# Designing a nanobody against a CHAP domain-containing protein

The starting design is a 120-residue nanobody (VHH) that cannot be placed reliably on its target, a CHAP domain-containing protein from Pseudomonadota. Every structure and outcome here comes from comparing computed models of the complex, and none is measured.

Target sequence, possibly one domain of the protein: MVNVDEFADELRANAGKISQRQCATYVRKALAAGGANTDAHPAEAKNYGSLLARNGYSIVPIDEPERFIPKKGDIVVFQPAKGGNKAGHIQGYDGKNWVSDFVQTGFWPGPVYRRERPSYVVYRP

Starting design: QVQLQESGGGSVQAGGSLRLSCVASGSIFRESDMDWYRQAPGKQRELVAGINRFGGAEYGDFVKGRFTISRDNAKNTVYLQMDSLKPEDTAVYYCAAVLIRGGSGVGDYWGHGTQVTVSS

Modelled complex:
């Protein structure tokens, strides 16, 4: 079972101010710090659903992301947005903010995702 | 009533630099992530860069390290430093504010734009 406090602490401690296109690496390191098995992880963020499932995460159905009330340890996996990174995006909730390789102000990581609103899945440990 | 005001546009030779500024009302600035868009004649408006309240920045793919977005919270101002300008950067540049709470995700407030012209 993933320790959400250790996950969140590691995620927030490593986040920078500018996206480094390494969101999967940062979230994966935080998962490992929380005790997840990250062996044989996918290369791209968009494919992380299976890793999360085998670590006991369940899918949380949501209607509107702007009204969703996340819990510490929640993870969102995004499919690619048109004009964005082909790897998609992954982010975790630290109890206060969504965080990837940088701290986000909202559910959508930036203006590309806000505009394109690609499909996503929310996972809860 | 003017809520966002761009400045700093003008004409420059290819390879030159310009710095755009956007001053927002304090209430809008505090509640928003700030974006720059551009639109050339006959083309769709496209994202240039965005910066969130924590200083996190994201850039359109065409920027390729040539532009830098920043914000000065004390002056309610966002900047776009544009270096290594090319003729294809010729466009009207717009500042947009995206409300963090209850916003549309695209641009809740828009400035009137400032023209940038890059000559070869």

Residues are numbered sequentially along each chain, not by an antibody scheme. All mutations are in the binder, and each round is made from, and compared with, the best design so far.

Round 1. Problem: Phe54Val and Glu58Val replace an aromatic ring and an acid in CDR2, neither with known contacts, by small branched side chains. How does the design fare? Solution: It is a poorer predicted binder, and the starting design stays. The variant has no dependable pose either, so contacts cannot explain the result.

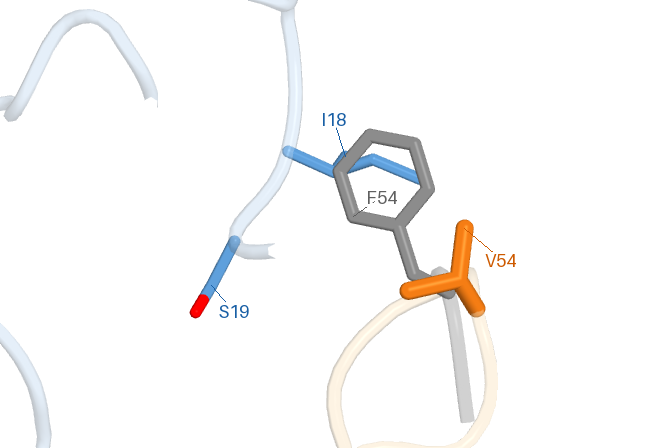
Phe54Val is shown on superimposed designs with target Ile18 and Ser19, the old side chain in gray, the new one in orange and target residues in blue. Here and below, any dashes link polar atoms that lie close in one sampled model; a bond that most other predictions lack is treated as absent in the text.

Round 2. Problem: Asn52Gln keeps a CDR2 amide but lengthens its side chain by one carbon. What does the extra reach do? Solution: It is predicted to impair binding and is dropped. With the placement still uncertain, no particular interaction can be blamed.

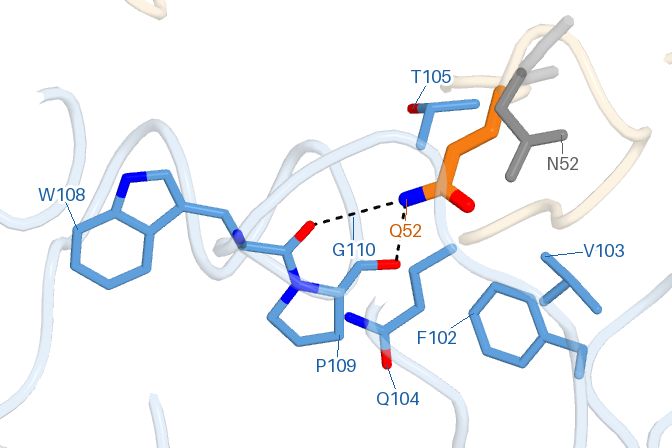
Asn52Gln is shown with target residues including Phe102, Val103, Gln104 and Thr105.

Round 3. Problem: In CDR3, Val98Glu adds a charge and Gly105Tyr adds an aromatic ring. What follows? Solution: The pair makes a poorer predicted binder and is discarded. No reliable pose emerges, and the two effects cannot be separated.

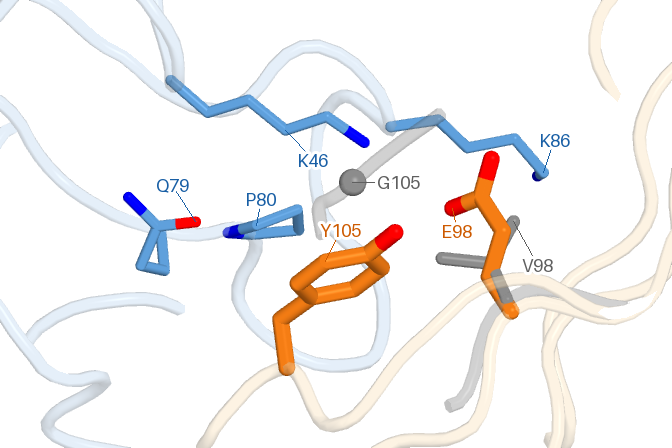
Val98Glu and Gly105Tyr appear on superimposed designs with target Lys46, Gln79, Pro80 and Lys86.

Round 4. Problem: Asn52Trp brings a bulky ring into CDR2, while Phe54Met trades a ring for a flexible chain. How does this compare? Solution: Binding is predicted to suffer, so neither mutation is kept. The binder's position remains unresolved, as does the cause.

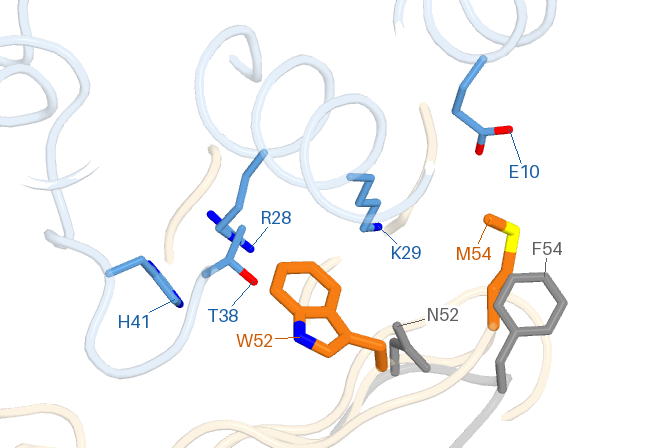
Asn52Trp and Phe54Met appear on superimposed designs with target Glu10, Arg28, Lys29, Thr38 and His41.

Round 5. Problem: Asp33Gly removes an acidic side chain from CDR1, and Phe54Tyr adds a hydroxyl in CDR2. What is the effect? Solution: This is a poorer predicted binder, again with no trustworthy pose to interpret. The starting design stands.

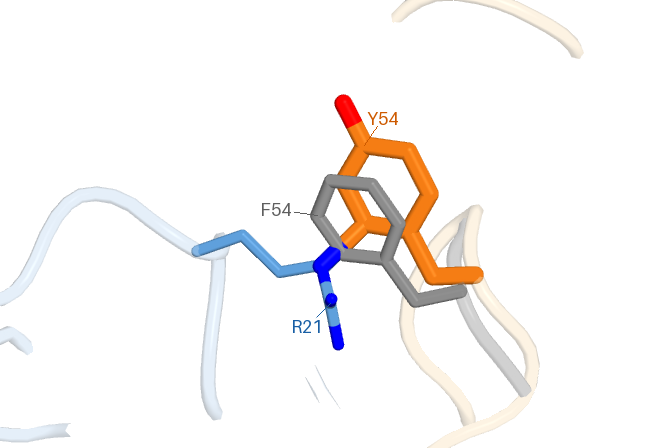
Phe54Tyr appears on superimposed designs with target Arg21.

Round 6. Problem: Glu31Asp shortens a CDR1 side chain and preserves its charge. Does the length matter? Solution: Predicted binding is about the same, and the pose is still uncertain. The mutation is not carried forward.

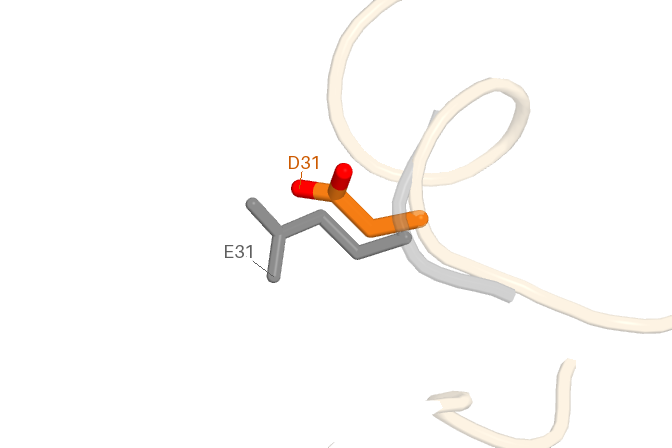
Glu31Asp is shown with no target residue close enough to draw.

Round 7. Problem: Asp33Pro constrains the CDR1 backbone, and Phe54His puts a more polar ring in CDR2. What happens? Solution: Together they are predicted to impair binding and are set aside. There is no settled interface from which to read a reason.

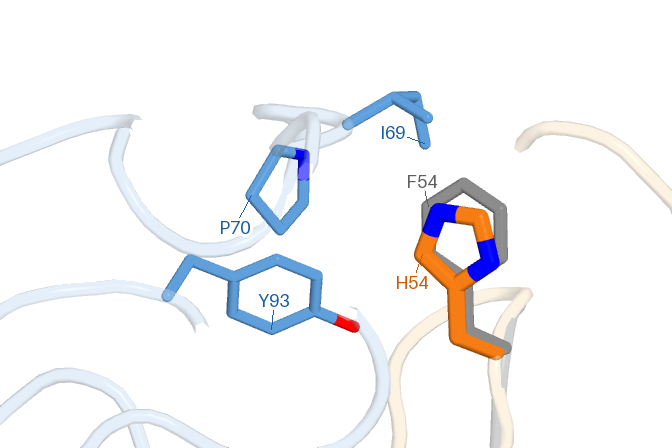
Phe54His appears on superimposed designs with target Ile69, Pro70 and Tyr93.

Round 8. Problem: Gly103Ala and Gly105Ile give nonpolar side chains to two CDR3 glycines with no known contacts. How does the design respond? Solution: It is a far better predicted binder and becomes the best design so far, now with a well-defined pose. Binder Ala103 nestles against target Pro65, Glu66 and Phe107, and its backbone hydrogen-bonds to target Trp108. Binder Ile105 lies against target Arg114, whose long side chain offers nonpolar surface as well as charge. Replacing the glycines probably both restrains the loop and adds packing, though neither mutation can be credited alone.

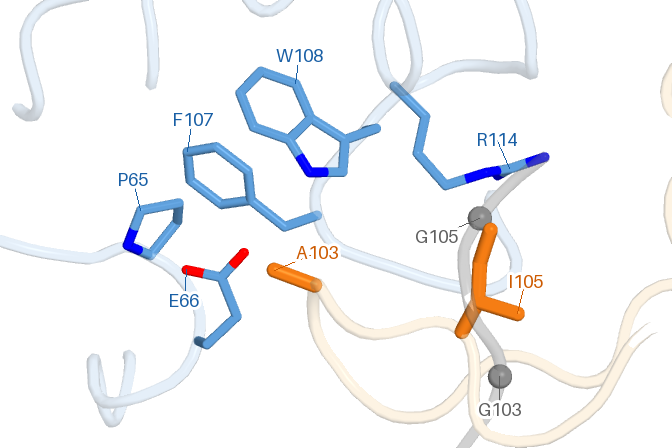
Gly103Ala and Gly105Ile appear on superimposed designs with target Pro65, Glu66, Phe107, Trp108 and Arg114.

Round 9. Problem: Binder Phe54 rests on target Val103, Gln104 and Thr105, and binder Ile100 in CDR3 meets target Thr105 and Arg114. What do Phe54Asn and Ile100Leu do? Solution: They are predicted to impair binding severely and are dropped. Asn54 only grazes target Thr105, and Leu100 keeps just Arg114. The pose shifts, breaking the hydrogen bonds from binder Asn52 and Gly56 to the backbones of target Val103 and Lys17. New contacts, including a salt bridge from binder Asp35 to target Arg114, do not compensate. Lost nonpolar packing is a likely cause, with each mutation's share unknown.

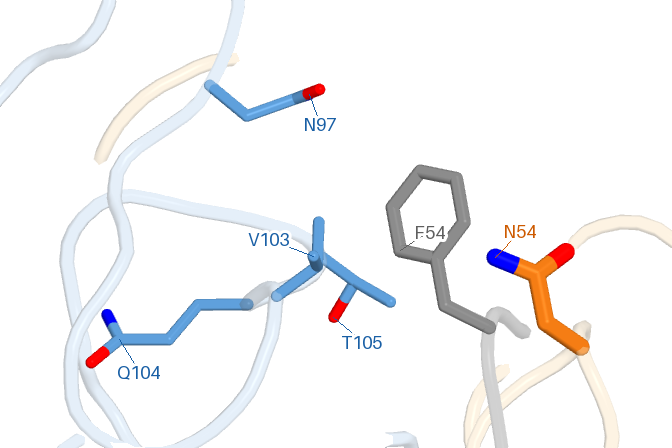
Phe54Asn is shown with target Asn97, Val103, Gln104 and Thr105.

Round 10. Problem: Binder Ala57 in CDR2 brushes target Lys17, Ile18 and Ser19, while binder Gly102 in CDR3 shares a backbone-to-backbone hydrogen bond with target Phe107. What comes of Ala57Gly with Gly102Leu? Solution: The result is a far poorer predicted binder and is discarded. It no longer has a reliable pose. Leucine may not fit where the two backbones meet, or the new glycine may loosen CDR2.

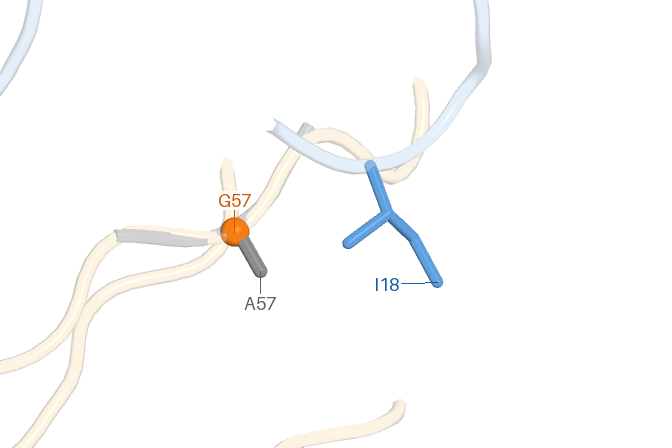
Ala57Gly appears on superimposed designs with target Ile18.

Round 11. Problem: Asp108Glu lengthens a CDR3 acid that has no lasting contact with the target. What does the prediction say? Solution: The mutation is predicted to improve binding and joins the best design so far. Glu108 makes no lasting contact either, so the contacts do not explain the gain. An indirect effect on the loop is possible.

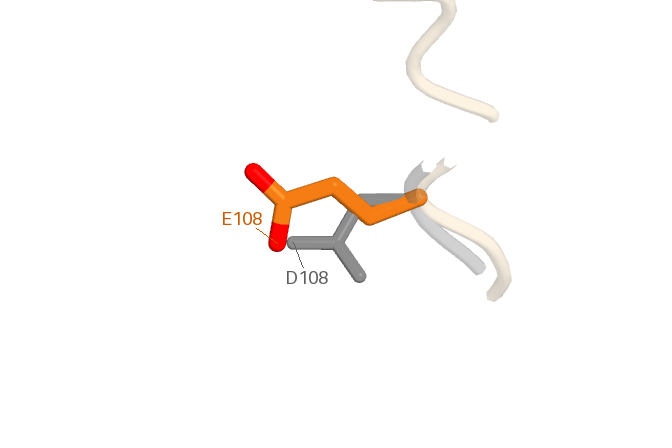
Asp108Glu is shown with no target residue close enough to draw.

Round 12. Problem: Binder Val98 only skims target Arg114. How does the larger side chain of Val98Tyr fare? Solution: It gives a far poorer predicted binder, and valine stays. Tyr98 also only skims the arginine. Binder Asp33 and Asp35 gain salt bridges to that residue, and binder Glu58 meets target Pro111, so the contacts do not account for the loss. The ring may disturb the binder's own loop packing.

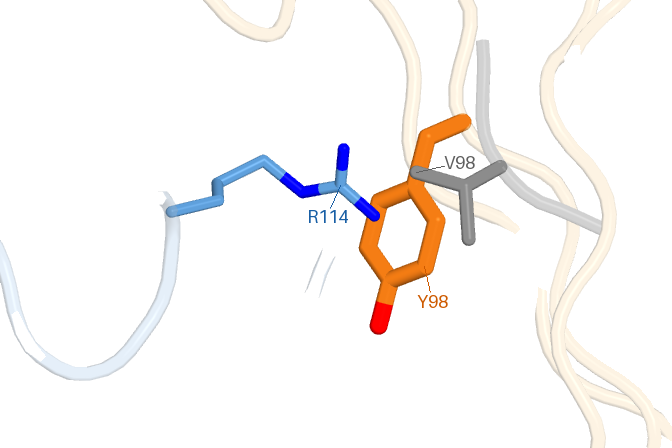
Val98Tyr is shown with target Arg114.

Round 13. Problem: Binder Gly55 in CDR2 lightly touches target Lys17 and Ile18. What happens with Gly55Trp? Solution: Predicted binding hardly changes, and glycine is retained. The tryptophan finds no steady partner on the target, suggesting that its bulk lies outside the interface.

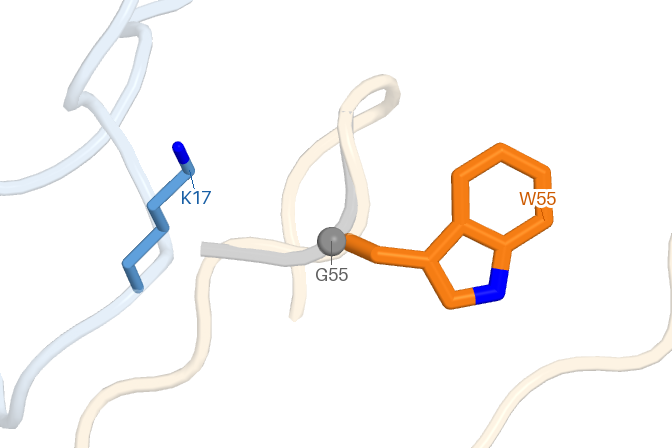
Gly55Trp is shown with target Lys17.

Round 14. Problem: Ala57Val enlarges the residue that brushes target Lys17, Ile18 and Ser19. What is the result? Solution: The variant is an equally good predicted binder, more or less, and is not adopted. Val57 does settle against target Ile18, but this small nonpolar contact apparently adds little.

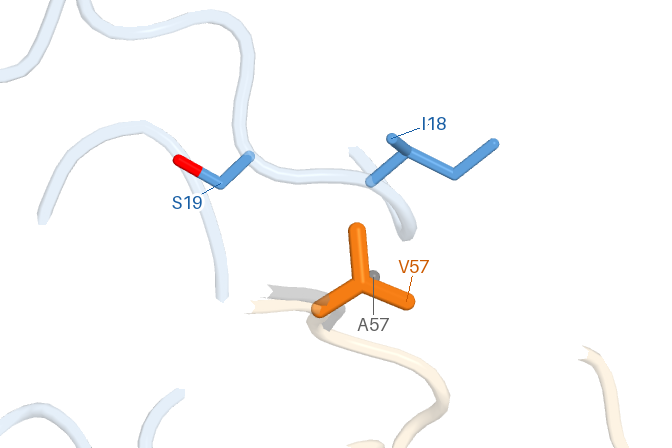
Ala57Val is shown with target Ile18 and Ser19.

Round 15. Problem: In CDR2, binder Arg53 leans on target Thr105, and binder Gly56 forms a backbone-to-backbone hydrogen bond with target Lys17. What do Arg53Lys and Gly56Ala change? Solution: They make a better predicted binder, and both are carried forward. Lys53 still meets target Thr105, while Ala56 keeps the hydrogen bond and adds contact with target Phe102. Binder Glu58 gains packing against target Pro111, although binder Phe54 loses target Thr105. A methyl group against an aromatic residue plausibly helps, but the lysine may contribute too.

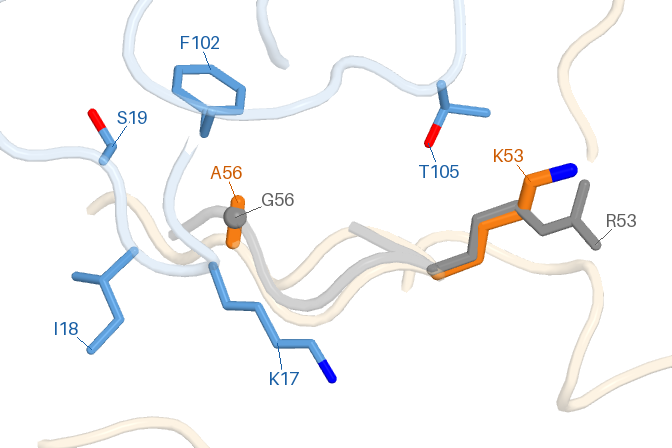
Arg53Lys and Gly56Ala are shown with target Lys17, Ile18, Ser19, Phe102 and Thr105.

Round 16. Problem: Binder Asp33 touches and hydrogen-bonds to target Thr105, and binder Asn52 hydrogen-bonds to the backbone of target Val103. How do Asp33Gln and Asn52His compare? Solution: The pair is predicted to impair binding greatly and is dropped. Gln33 still bonds to target Thr105, and the backbone of binder Lys53 now does too. His52 contacts target Phe102, Gln104 and Thr105, with hydrogen bonds to Thr105 and to the backbones of Thr105 and Pro109. However, the bond to target Val103 disappears, binder Asp35 and Glu58 leave target Pro111, and binder Phe54 leaves target Gln104. The larger residues may win their contacts at the expense of the surrounding fit.

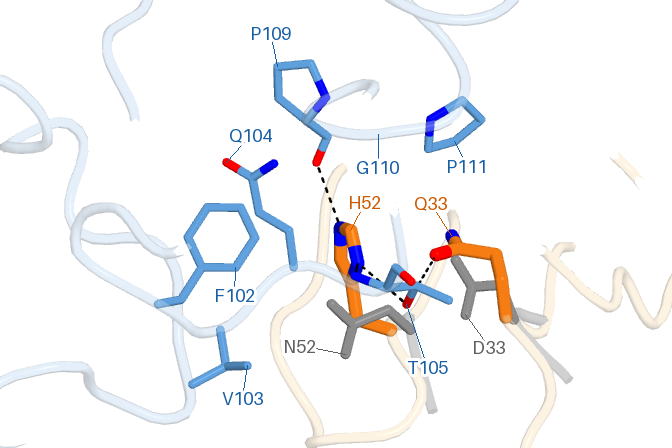
Asp33Gln and Asn52His are shown with target Phe102 through Thr105 and Pro109 through Pro111.

Round 17. Problem: Asn52Val replaces the amide that bonds to the backbone of target Val103 with a nonpolar group of similar size. What follows? Solution: This is a far poorer predicted binder, so asparagine stays. Val52 makes only glancing contact with target Phe102, Val103 and Thr105, and new packing between binder Ala56 and target Ile18 does not make up for it. The lost hydrogen bond is the likely cause, since valine's side chain cannot form one.

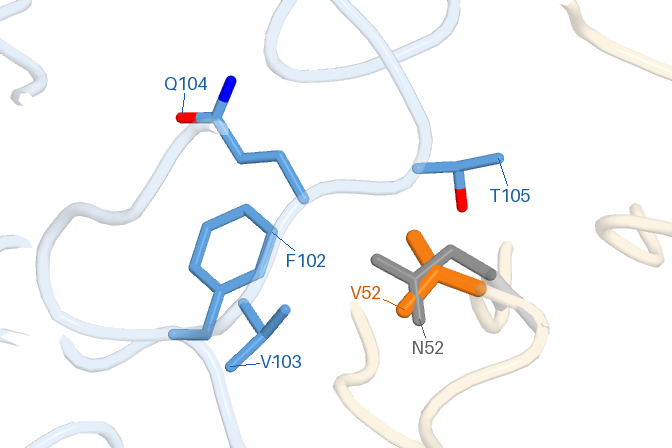
Asn52Val is shown with target Phe102, Val103, Gln104 and Thr105.

Round 18. Problem: Asp33His alters a hydrogen-bond partner of target Thr105, and Ala103Leu enlarges the residue seated against target Pro65, Glu66 and Phe107. What is the effect? Solution: The mutations are predicted to impair binding sharply, and neither is kept. The binder can no longer be placed with confidence. Leucine may overfill the space that alanine occupies, or histidine may upset the contact with Thr105.

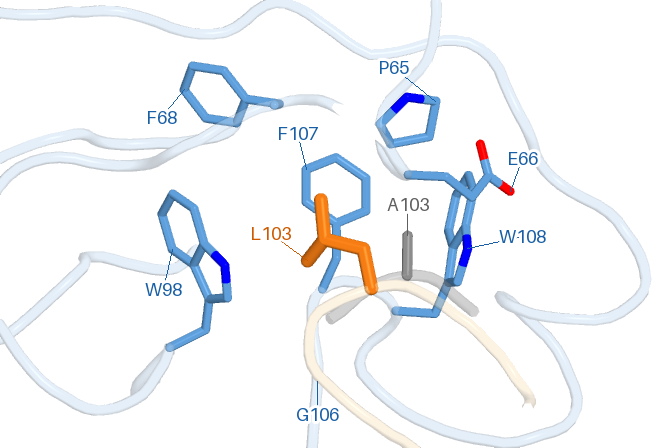
Ala103Leu appears on superimposed designs with target residues including Pro65, Glu66, Phe107 and Trp108.

The best design overall comes from round 15 and carries Arg53Lys, Gly56Ala, Gly103Ala, Gly105Ile and Asp108Glu. It is a far better predicted binder than the start, and its interface is modelled with confidence.

Final design: QVQLQESGGGSVQAGGSLRLSCVASGSIFRESDMDWYRQAPGKQRELVAGINKFGAAEYGDFVKGRFTISRDNAKNTVYLQMDSLKPEDTAVYYCAAVLIRGASIVGEYWGHGTQVTVSS

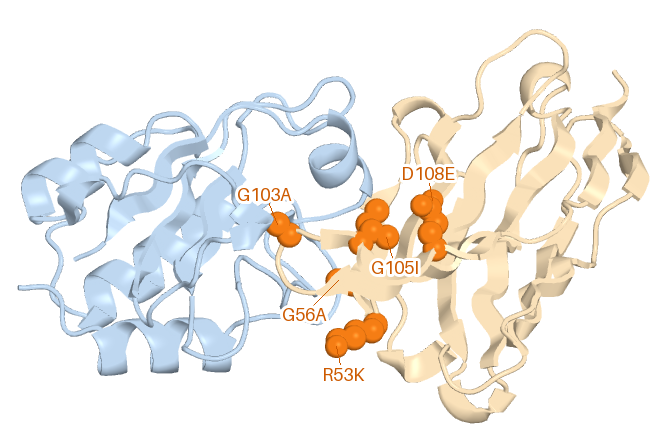
The whole final complex is shown with the target in pale blue, the binder in pale orange and the side chains that differ from the start as orange spheres.

Against this target, the predictions favor a CDR3 with small residues where the backbones approach and nonpolar ones beside them. Binder Gly102 and Ala103 use their backbones to hydrogen-bond to target Phe107 and Trp108, respectively, and the alanine fits against target Pro65, Glu66 and Phe107. Binder Ile100 and Ile105 both rest on target Arg114. Glutamate is preferred to aspartate at binder position 108, for reasons the contacts do not reveal.

In CDR2, the predictions favor a short amide at position 52 to bond with the backbone of target Val103, as every variant that replaces this asparagine fares worse. They also favor keeping the nonpolar ring of Phe54 against target Val103 and Gln104, and the pair Lys53 and Ala56 against target Thr105, Phe102 and Lys17. Binder Asp33 hydrogen-bonds to target Thr105, although neither it nor Phe54 is ever changed alone. Binder Asp35, Glu58 and framework Leu47 complete the interface around target Pro111, with Asp35 also forming a salt bridge to target Arg114.

The predictions argue against tyrosine at binder position 98 and, on the weaker evidence of paired mutations, against leucine at 102 or 103. Added bulk at binder positions 55 and 57 brings no expected gain. Nor are extra salt bridges or hydrogen bonds enough in themselves: the predictions favor modest changes that preserve the packing and backbone hydrogen bonds along the target loop from Phe102 to Trp108.